# A minibinder interface with a DUF3291 protein

The target was a DUF3291 domain-containing protein from Alphaproteobacteria.

Target sequence: MIMGPEWENAHAIVQMQEGVQEFDWIHALLHWIEADMGNADYWYRRAGKKRATPSVSAEWTHIATALSGETRH

Starting binder: MEEEEELEEEVERFIEIAVDYARSGRSGDRRRRLRALFEARNREVDAGIRSRKELKVIALVEIAREVGMSEEDEEALRRAIRALLQ

Folding the sequences together gives this model.
């Protein structure tokens, strides 16, 4: 799948914040969106997370919701 | 108190820009505005003067555009962004 500038911008952000759990989790989703499941699995492992939903749209919502709870701490 | 009101207004404006960008995506001007905001915030985070909250929001907004949000998802996006910026 050929990714557009939106994907590239998001990817740049998570690369700059590599090693921060929240951003590694988002990084995993980015690779799922491009169908690179090997890298997606790697970044899920790095973030200590697992795929929780059957689709990238649902996973986006899941991650955003979870991160909203984490930022309150 | 005026600082808190200004921050809340800034948050709501940011949400509107992000949601409008996610829905329309076709406006180069909106994309340039979001990119400029991302670059400025990233520099501030690197300098240690701003938290990563806005970077998370910008990344999620860019991804929302990629996955193609529906009207139902727009309300979820607004709620998520508002919560992330608290």
């Amino acid at each position: 799948m050929i990714m557009g500038p939106e994907w590239e911008n998001a990817h740049a952000i998570v690369q700059m914040q590599e090693g921060v759990q929240e951003f590694d989790w988002i990084h995993a989703l980015l690779h799922w969106i491009e169908a690179d499941m090997g890298n997606a699995d790697y970044w899920y492992r790095r973030a200590g997370k697992k795929r929780a939903t059957p689709s990238v749209s649902a996973e986006w919502t899941h991650i955003a919701t979870a991160l909203s709870g984490e930022t309150r701490h | 108190m005026e600082e808190e009101e200004e921050l809340e207004e800034e948050v709501e404006r940011f949400i509107e820009i992000a949601v409008d960008y996610a829905r329309s995506g076709r406006s180069g001007d909106r994309r340039r505005r979001l990119r400029a905001l991302f670059e400025a915030r990233n520099r501030e985070v690197d300098a240690g003067i701003r938290s990563r909250k806005e970077l998370k929001v910008i990344a999620l907004v860019e991804i929302a555009r990629e996955v193609g949000m529906s009207e139902e998802d727009e309300e979820a996006l607004r709620r998520a962004i508002r919560a992330l910026l608290q």

All structures and binding outcomes described here were predicted by computation, and none was measured in an experiment.

## Helix 3 and its flanking helices

The first trial compared K56R/I63W/R65S with the starting design, and the computed result was strongly negative for binding. On binder helix 3, K56 and R65 had formed salt bridges with target E22 and E6, respectively, while I63 lay against target A10, L29, L30 and W60. The variant could not be placed reliably. Tryptophan may have overfilled that hydrophobic patch, although the altered charged residues could also have contributed.

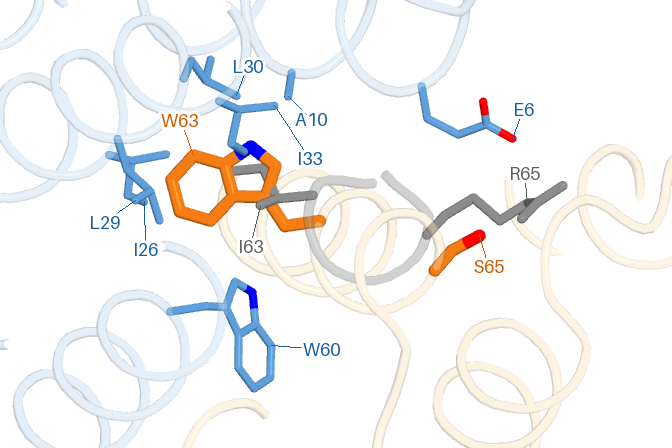
I63W and R65S are shown with old side chains in gray, new ones in orange, and target E6, A10, I26, L29, L30, I33 and W60 in blue. In every panel, a dashed line is a polar contact in that particular model; the text counts only contacts that most of the models share.

With L55M/L77Y, the binder was predicted to grip the target less well. Binder L55 had touched target I13, Q17 and F23, and L77, on helix 4, had rested against target W60. No dependable complex emerged to show whether the more flexible methionine or the larger, more polar tyrosine was responsible.

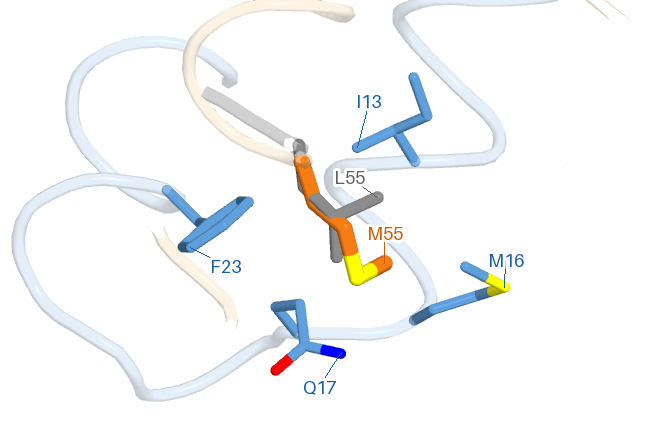
L55M is shown with target I13, M16, Q17 and F23.

For R52L/I63Y, the predicted verdict was a large loss. Binder R52, on helix 3, had hydrogen-bonded to target Q17 and lain along V20 and F23. Leucine's side chain cannot make that bond, and tyrosine brought a ring and a hydroxyl to a position facing nonpolar residues. Either could have hurt, but the bound arrangement was uncertain.

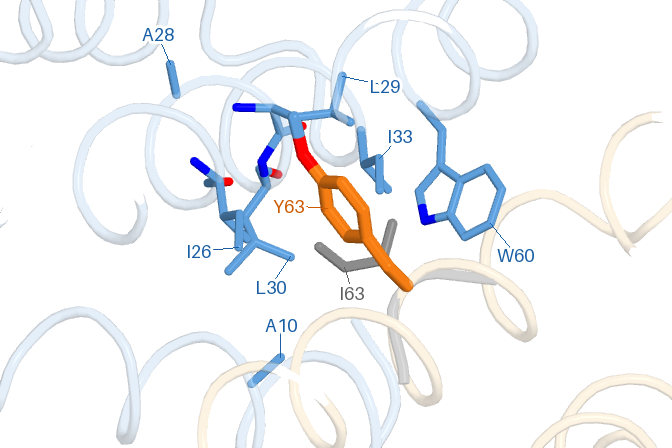
I63Y appears among target residues including A10, L29, L30 and W60.

Modeling suggested that R35H/F38M/I63F greatly loosened binding. On binder helix 2, R35 had only grazed target N9, whereas F38 had covered target I13 and M16. The new contacts could not be established. Another setback involving an aromatic residue at 63 pointed to limited room there, although no trial isolated that effect.

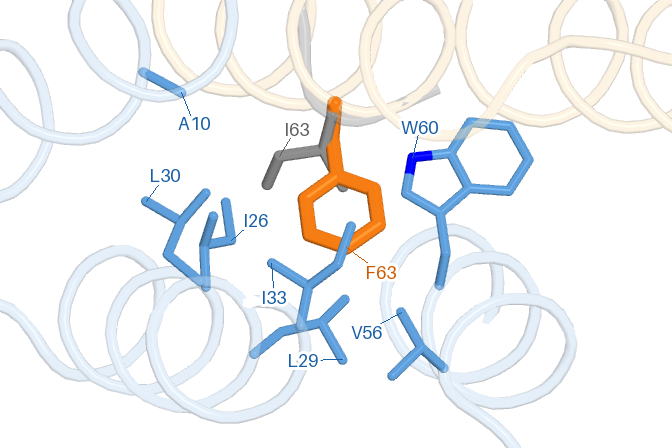
I63F is drawn with target residues including L29, L30, I33 and W60.

The computed effect of E66F/A80Q/A83E was negative for binding. Binder E66, on helix 3, had sat near the like charge of target E6, so removing it might have relieved repulsion. On helix 4, however, longer polar side chains replaced A80, which skimmed target A64 and S68, and A83, which met S68. Crowding there was plausible, but no reliable structure was available to confirm it.

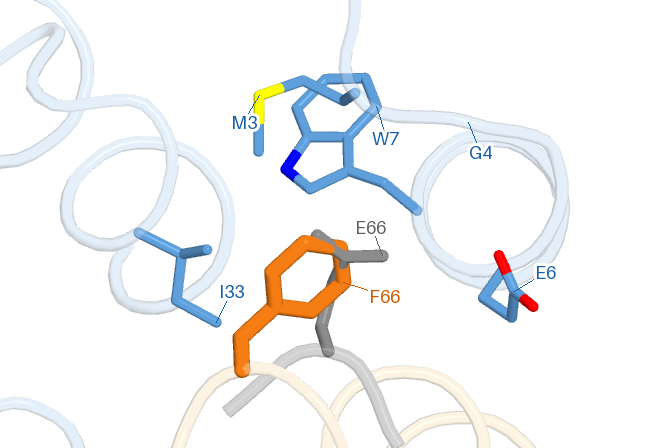
E66F is shown beside target M3, G4, E6, W7 and I33.

With R35E/L60P/I63T, the predicted grip was far weaker. Binder L60 had contacted target I26 and A64 and shared a backbone hydrogen bond with target W60. Proline may have distorted helix 3, while threonine reduced the nonpolar surface at 63 and glutamate reversed a charge near target N9. The variant's placement was unresolved, and the starting design remained the current lead.

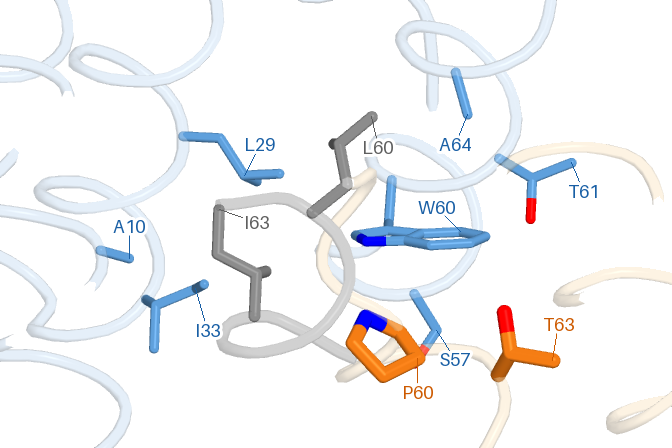
I63T and L60P are laid onto the earlier design's pose, with target residues including A10, L29, W60 and A64.

## Binder positions 62 and 63

E62Y was assessed alone, and the verdict was a predicted gain. Binder E62 had touched target E6 and N9 and hydrogen-bonded to N9. Tyrosine preserved these interactions and extended to target A10 and I13. Elsewhere, binder Y21 gained a hydrogen bond to target E6, while R65 lost its salt bridge to that residue and L55 left target Q17. The benefit probably came from covering more nonpolar surface and removing an acid beside an acid. This variant became the current lead.

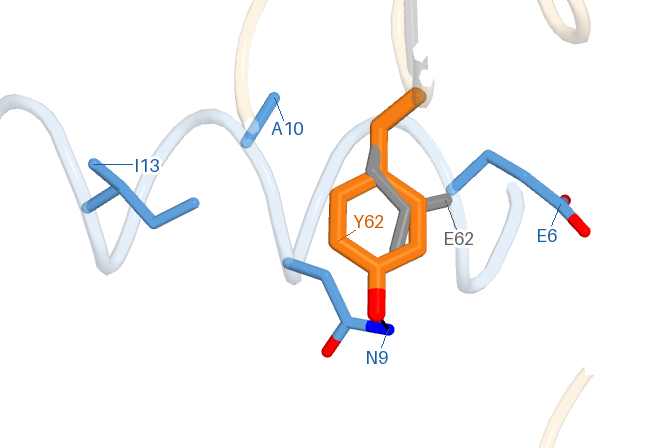
E62Y is shown with target E6, N9, A10 and I13.

The modeled complex suggested that I63M left binding about the same. Methionine retained target A10, L29 and L30, exchanging W60 for I26 and I33, while binder L84 lost contact with target L67. A flexible, nonpolar chain could apparently adapt to this patch without improving on isoleucine. The mutation was not retained.

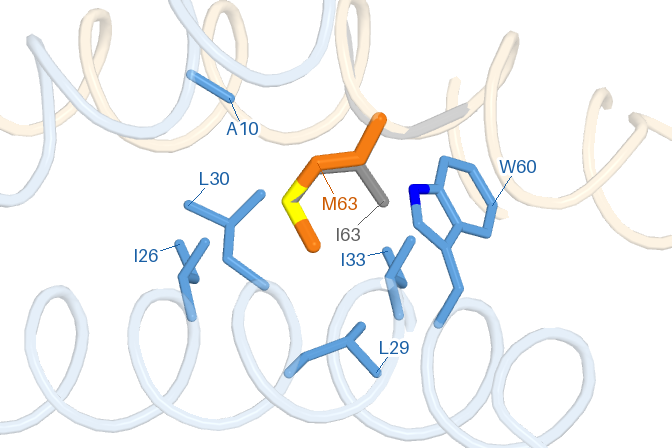
I63M appears with target A10, I26, L29, L30, I33 and W60.

## The target surface around I13, F23 and W60

Against the current lead, L60V/L84R was computed to be strongly negative for binding. Binder L60 had lain against target I26, W60 and A64, and L84, on helix 4, against target L67. Valine is shorter and less favorable in a helix, and arginine put a charge where a hydrophobic contact had been. Without a trustworthy complex, both explanations remained tentative.

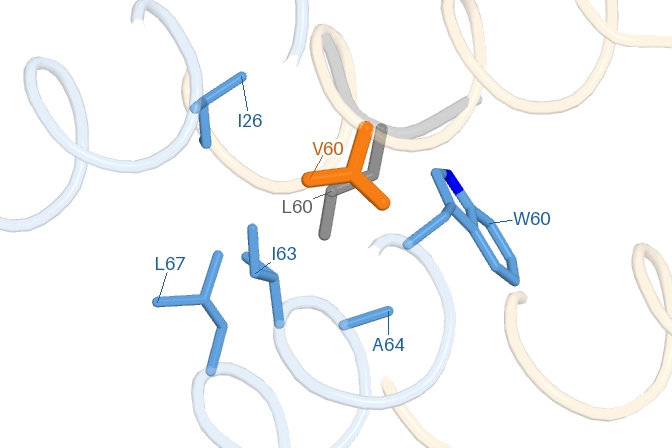
L60V is drawn with the target's I26, W60, I63, A64 and L67.

With L55P, the binder was expected to hold the target less firmly. Proline touched target F23 just as leucine had, although binder V67, farther along helix 3, lost target V56. The local contacts did not explain the decline. Proline lacks a backbone amide hydrogen and may have disturbed the helix.

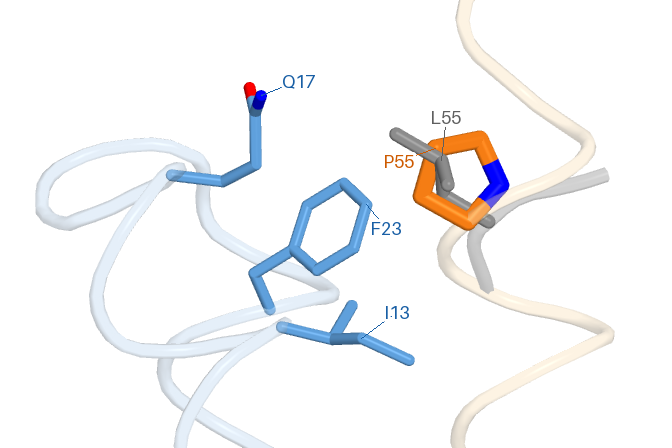
L55P is shown beside target I13, Q17 and F23.

The verdict on N42D/R52L was a predicted loss. Binder N42, in a loop, had touched target M16, whereas aspartate found no lasting partner. Leucine at 52 still met target Q17 but gave up the hydrogen bond and the contacts with V20 and F23. Among other shifts, binder F38 left target I13 as L55 reached it. Reduced coverage at this end of the interface probably mattered, though the two mutations could not be separated.

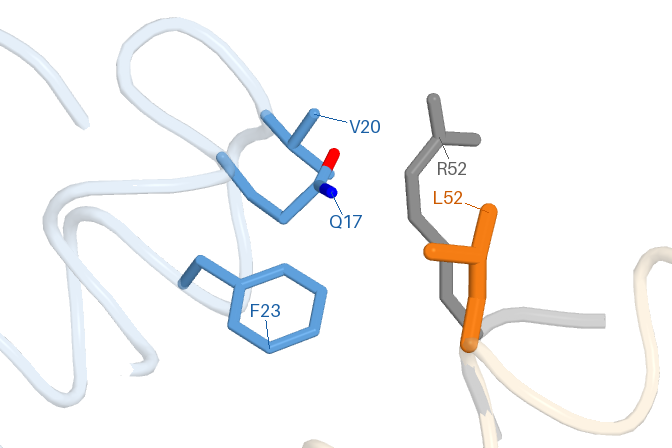
R52L appears with target Q17, V20 and F23.

Modeling indicated that L60I/Y62F/A83L made little difference to binding. Binder I60 kept the backbone hydrogen bond to target W60 but lost leucine's packing. F62 covered the same target residues as tyrosine without the hydrogen bond to N9, and L83 stayed against target S68. Binder R31, F38 and N42 gained interactions with target P5, A12 and Q17, respectively. The hydroxyl at 62 seemed dispensable, although gains and losses might have canceled. The current lead was unchanged.

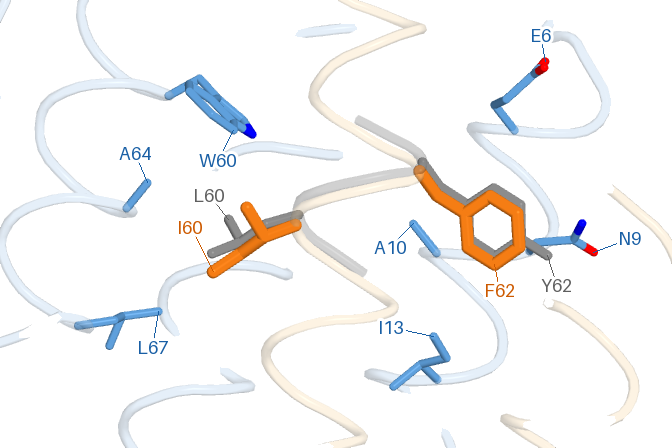
Y62F and L60I are shown with target E6, N9, A10, I13, W60, A64 and L67.

The computed outcome of A59I was negative for binding. Binder A59, in the middle of helix 3, had touched only target I13, and isoleucine also reached A10, F23 and I26. However, binder L60 lost target I26, and binder I63 lost target A10. The larger side chain appeared to gain its contacts at its neighbors' expense, illustrating how a residue can touch more of the target while the helix fits less well.

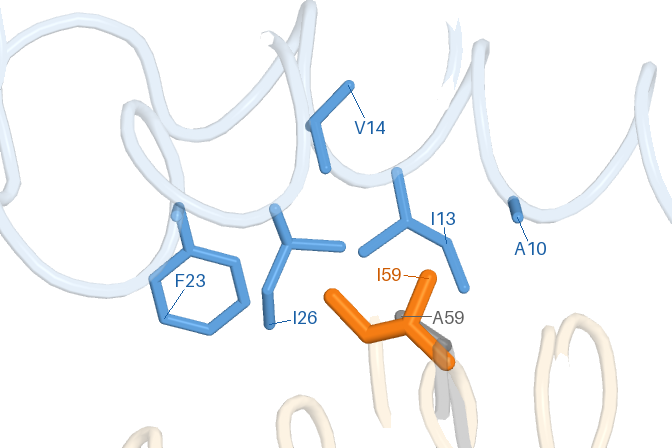
A59I is drawn among target A10, I13, V14, F23 and I26.

With A59V/Y62A/L77A, the predicted hold on the target was much poorer. Valine added branching at the position facing target I13. The alanines removed both the ring that had spanned target E6, N9, A10 and I13 and the leucine that had met target W60. The binder could not be positioned with confidence, but crowding at one site and lost packing at the others were plausible causes.

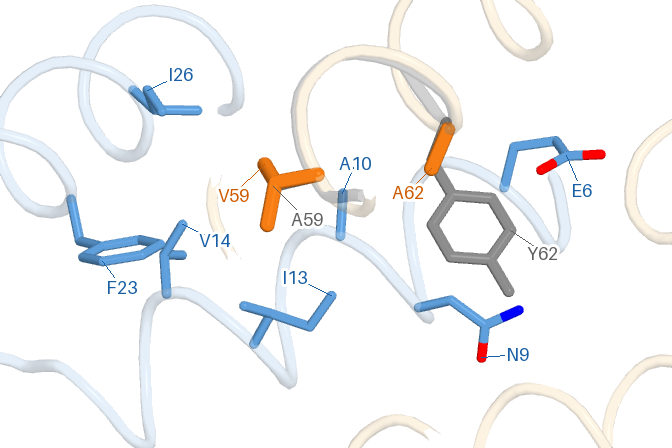
A59V and Y62A appear with target residues including E6, N9, A10, I13 and F23.

Evaluation of L55R/Y62F returned a predicted gain. Leucine at 55 had been touching only target F23, whereas arginine also reached I13 and Q17. Phenylalanine kept target E6, N9 and I13 but lost A10 and the hydrogen bond to N9. On binder helix 2, R35 gained a salt bridge to target E6 and E39 a hydrogen bond to target N9, although F38 and R52 lost contacts.

Arginine's long aliphatic stem can pack while its charged tip stays in water, which may have suited this partly polar site. Neither mutation was tested alone, and both were carried into the current lead.

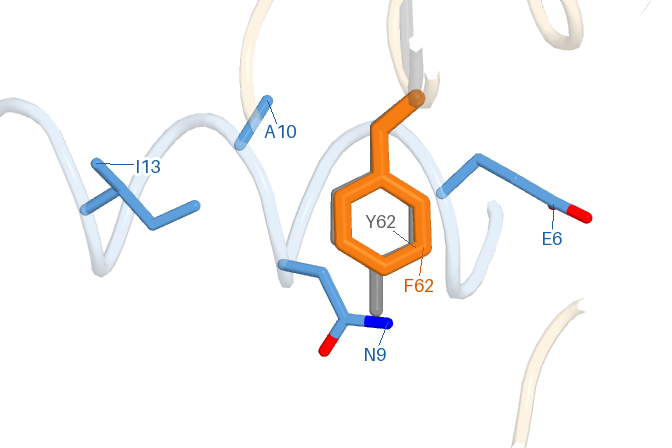
Y62F is shown against target E6, N9, A10 and I13.

## The binder's periphery

The modeled complex suggested that R33L/K53R/Q86L tightened binding. These binder positions, in helix 2, helix 3 and the terminal loop, made no persistent target contact before or after mutation. Elsewhere, binder L60 gained target L67, F62 reached target A10, and R65 formed a salt bridge to target E6 as R31 and R35 lost theirs. Direct contacts did not explain the improvement, which may have reflected a shift in how the helices settled. The variant became the current lead.

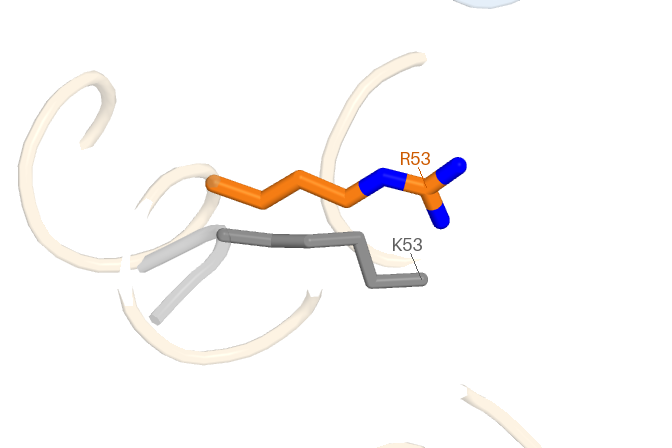
K53R is shown with no target residue near enough to be drawn.

## The contact faces of helices 3 and 4

Relative to the current lead, L60F/F62M/L84K was computed to be strongly negative for binding. Binder F60 kept leucine's contacts and added the target's I26 and I63. K84 formed a salt bridge with target E22, where leucine had merely brushed target L67 and T71. However, M62 lost target I13, binder I63 lost target A10, and binder D73 lost its hydrogen bond to target S57. Removing the ring at 62 or adding bulk at 60 may have outweighed the new interactions.

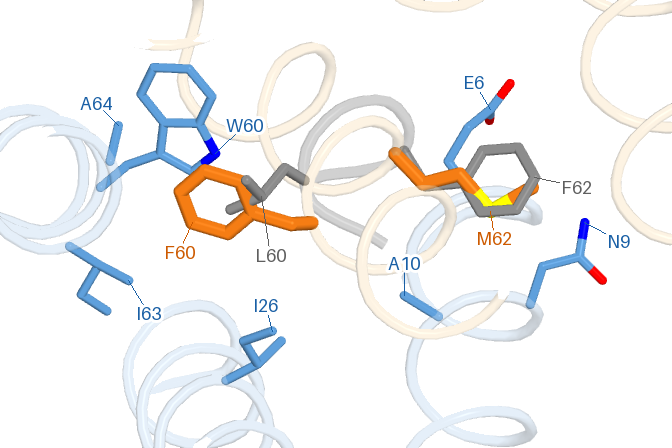
L60F and F62M are drawn with the target's E6, N9, A10, I26, W60, I63 and A64.

With R55L/F62E, which restored two starting residues, the predicted grip weakened. Leucine kept target I13 and F23 and added Q17. Glutamate recovered the hydrogen bond to target N9 but abandoned A10 and I13 and placed a negative charge near target E6, with which binder Y21 also lost its interactions. Together with the isolated E62Y result, this suggested that a ring at 62 was worth more than glutamate's hydrogen bond.

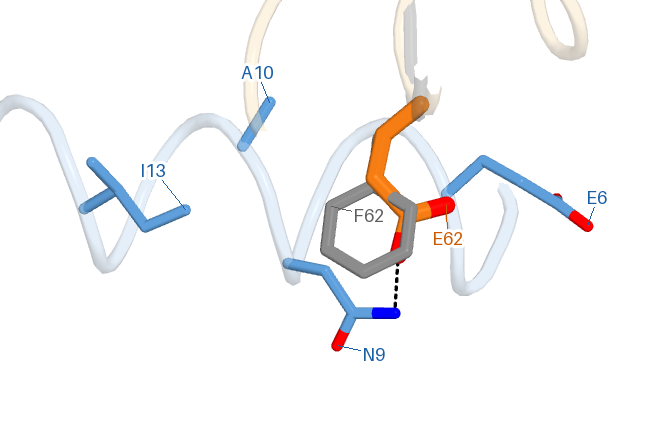
F62E appears beside target E6, N9, A10 and I13.

For V67L/L84V, the predicted verdict was a large loss. Leucine at binder position 67 retained target I33 and added V56, while valine at 84 made the same glancing contacts as leucine. Binder R65 lost its salt bridge to target E6, and E66 left target M3 and W7, although R52, L60 and I63 of the binder gained interactions. The end of helix 3 may have shifted, but the contacts did not readily account for so large a decline. Neither mutation was kept.

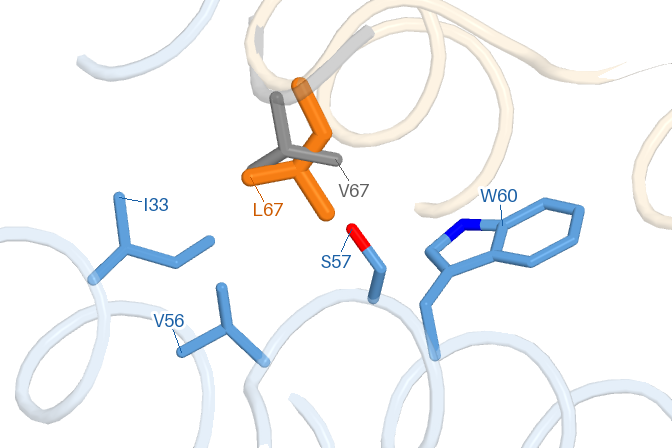
V67L is shown with target I33, V56, S57 and W60.

## The interface as a whole

The best design overall carried R33L/K53R/L55R/E62F/Q86L. It was predicted to bind far better than the starting design, and its interface was modeled with confidence.

Final binder: MEEEEELEEEVERFIEIAVDYARSGRSGDRRRLLRALFEARNREVDAGIRSRRERKVIALVFIAREVGMSEEDEEALRRAIRALLL

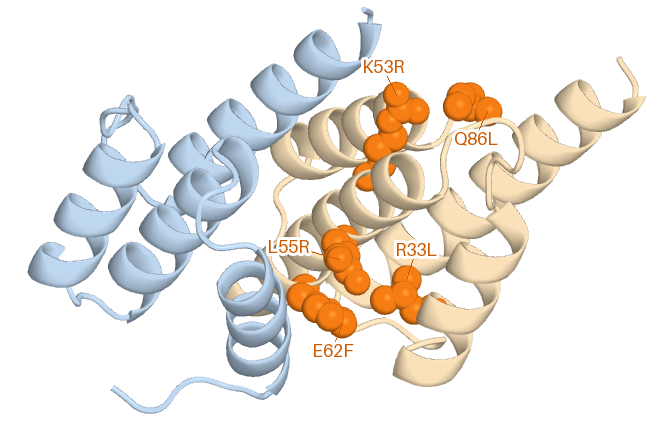
The whole final complex is shown with the target in pale blue, the binder in pale orange, and side chains that differ from the start as orange spheres.

The predictions favored an interface carried by binder helix 3. The clearest preference was for an aromatic residue at 62, covering target E6, N9, A10 and I13. Around it, they favored a small alanine at 59 against target I13, leucine at 60 against target W60, A64 and L67, and isoleucine at 63 against target A10, L30 and W60. Methionine was tolerated at 63, as was isoleucine at 60 in one combination. Binder A64 and V67 completed this face against target W60 and I33.

At the margins, the favored design laid the long side chains of R52, R55 and K56 against target F23, and met target E6 with a hydrogen bond from Y21 and salt bridges from R30 and R65. On helix 4, D73 hydrogen-bonded to target S57 and T61, L77 rested on target W60, and A80 and A83 sat against target A64 and S68.

The predictions argued against glutamate at binder position 62, branched residues at 59 and proline within helix 3. They also disfavored aromatic residues at 60 or 63 and replacement of R52, L77 or L84, although that evidence came only from combined mutations. Overall, they favored nonpolar side chains sized to the available space, bordered by polar and charged partners, over bulk added simply to touch more of the target.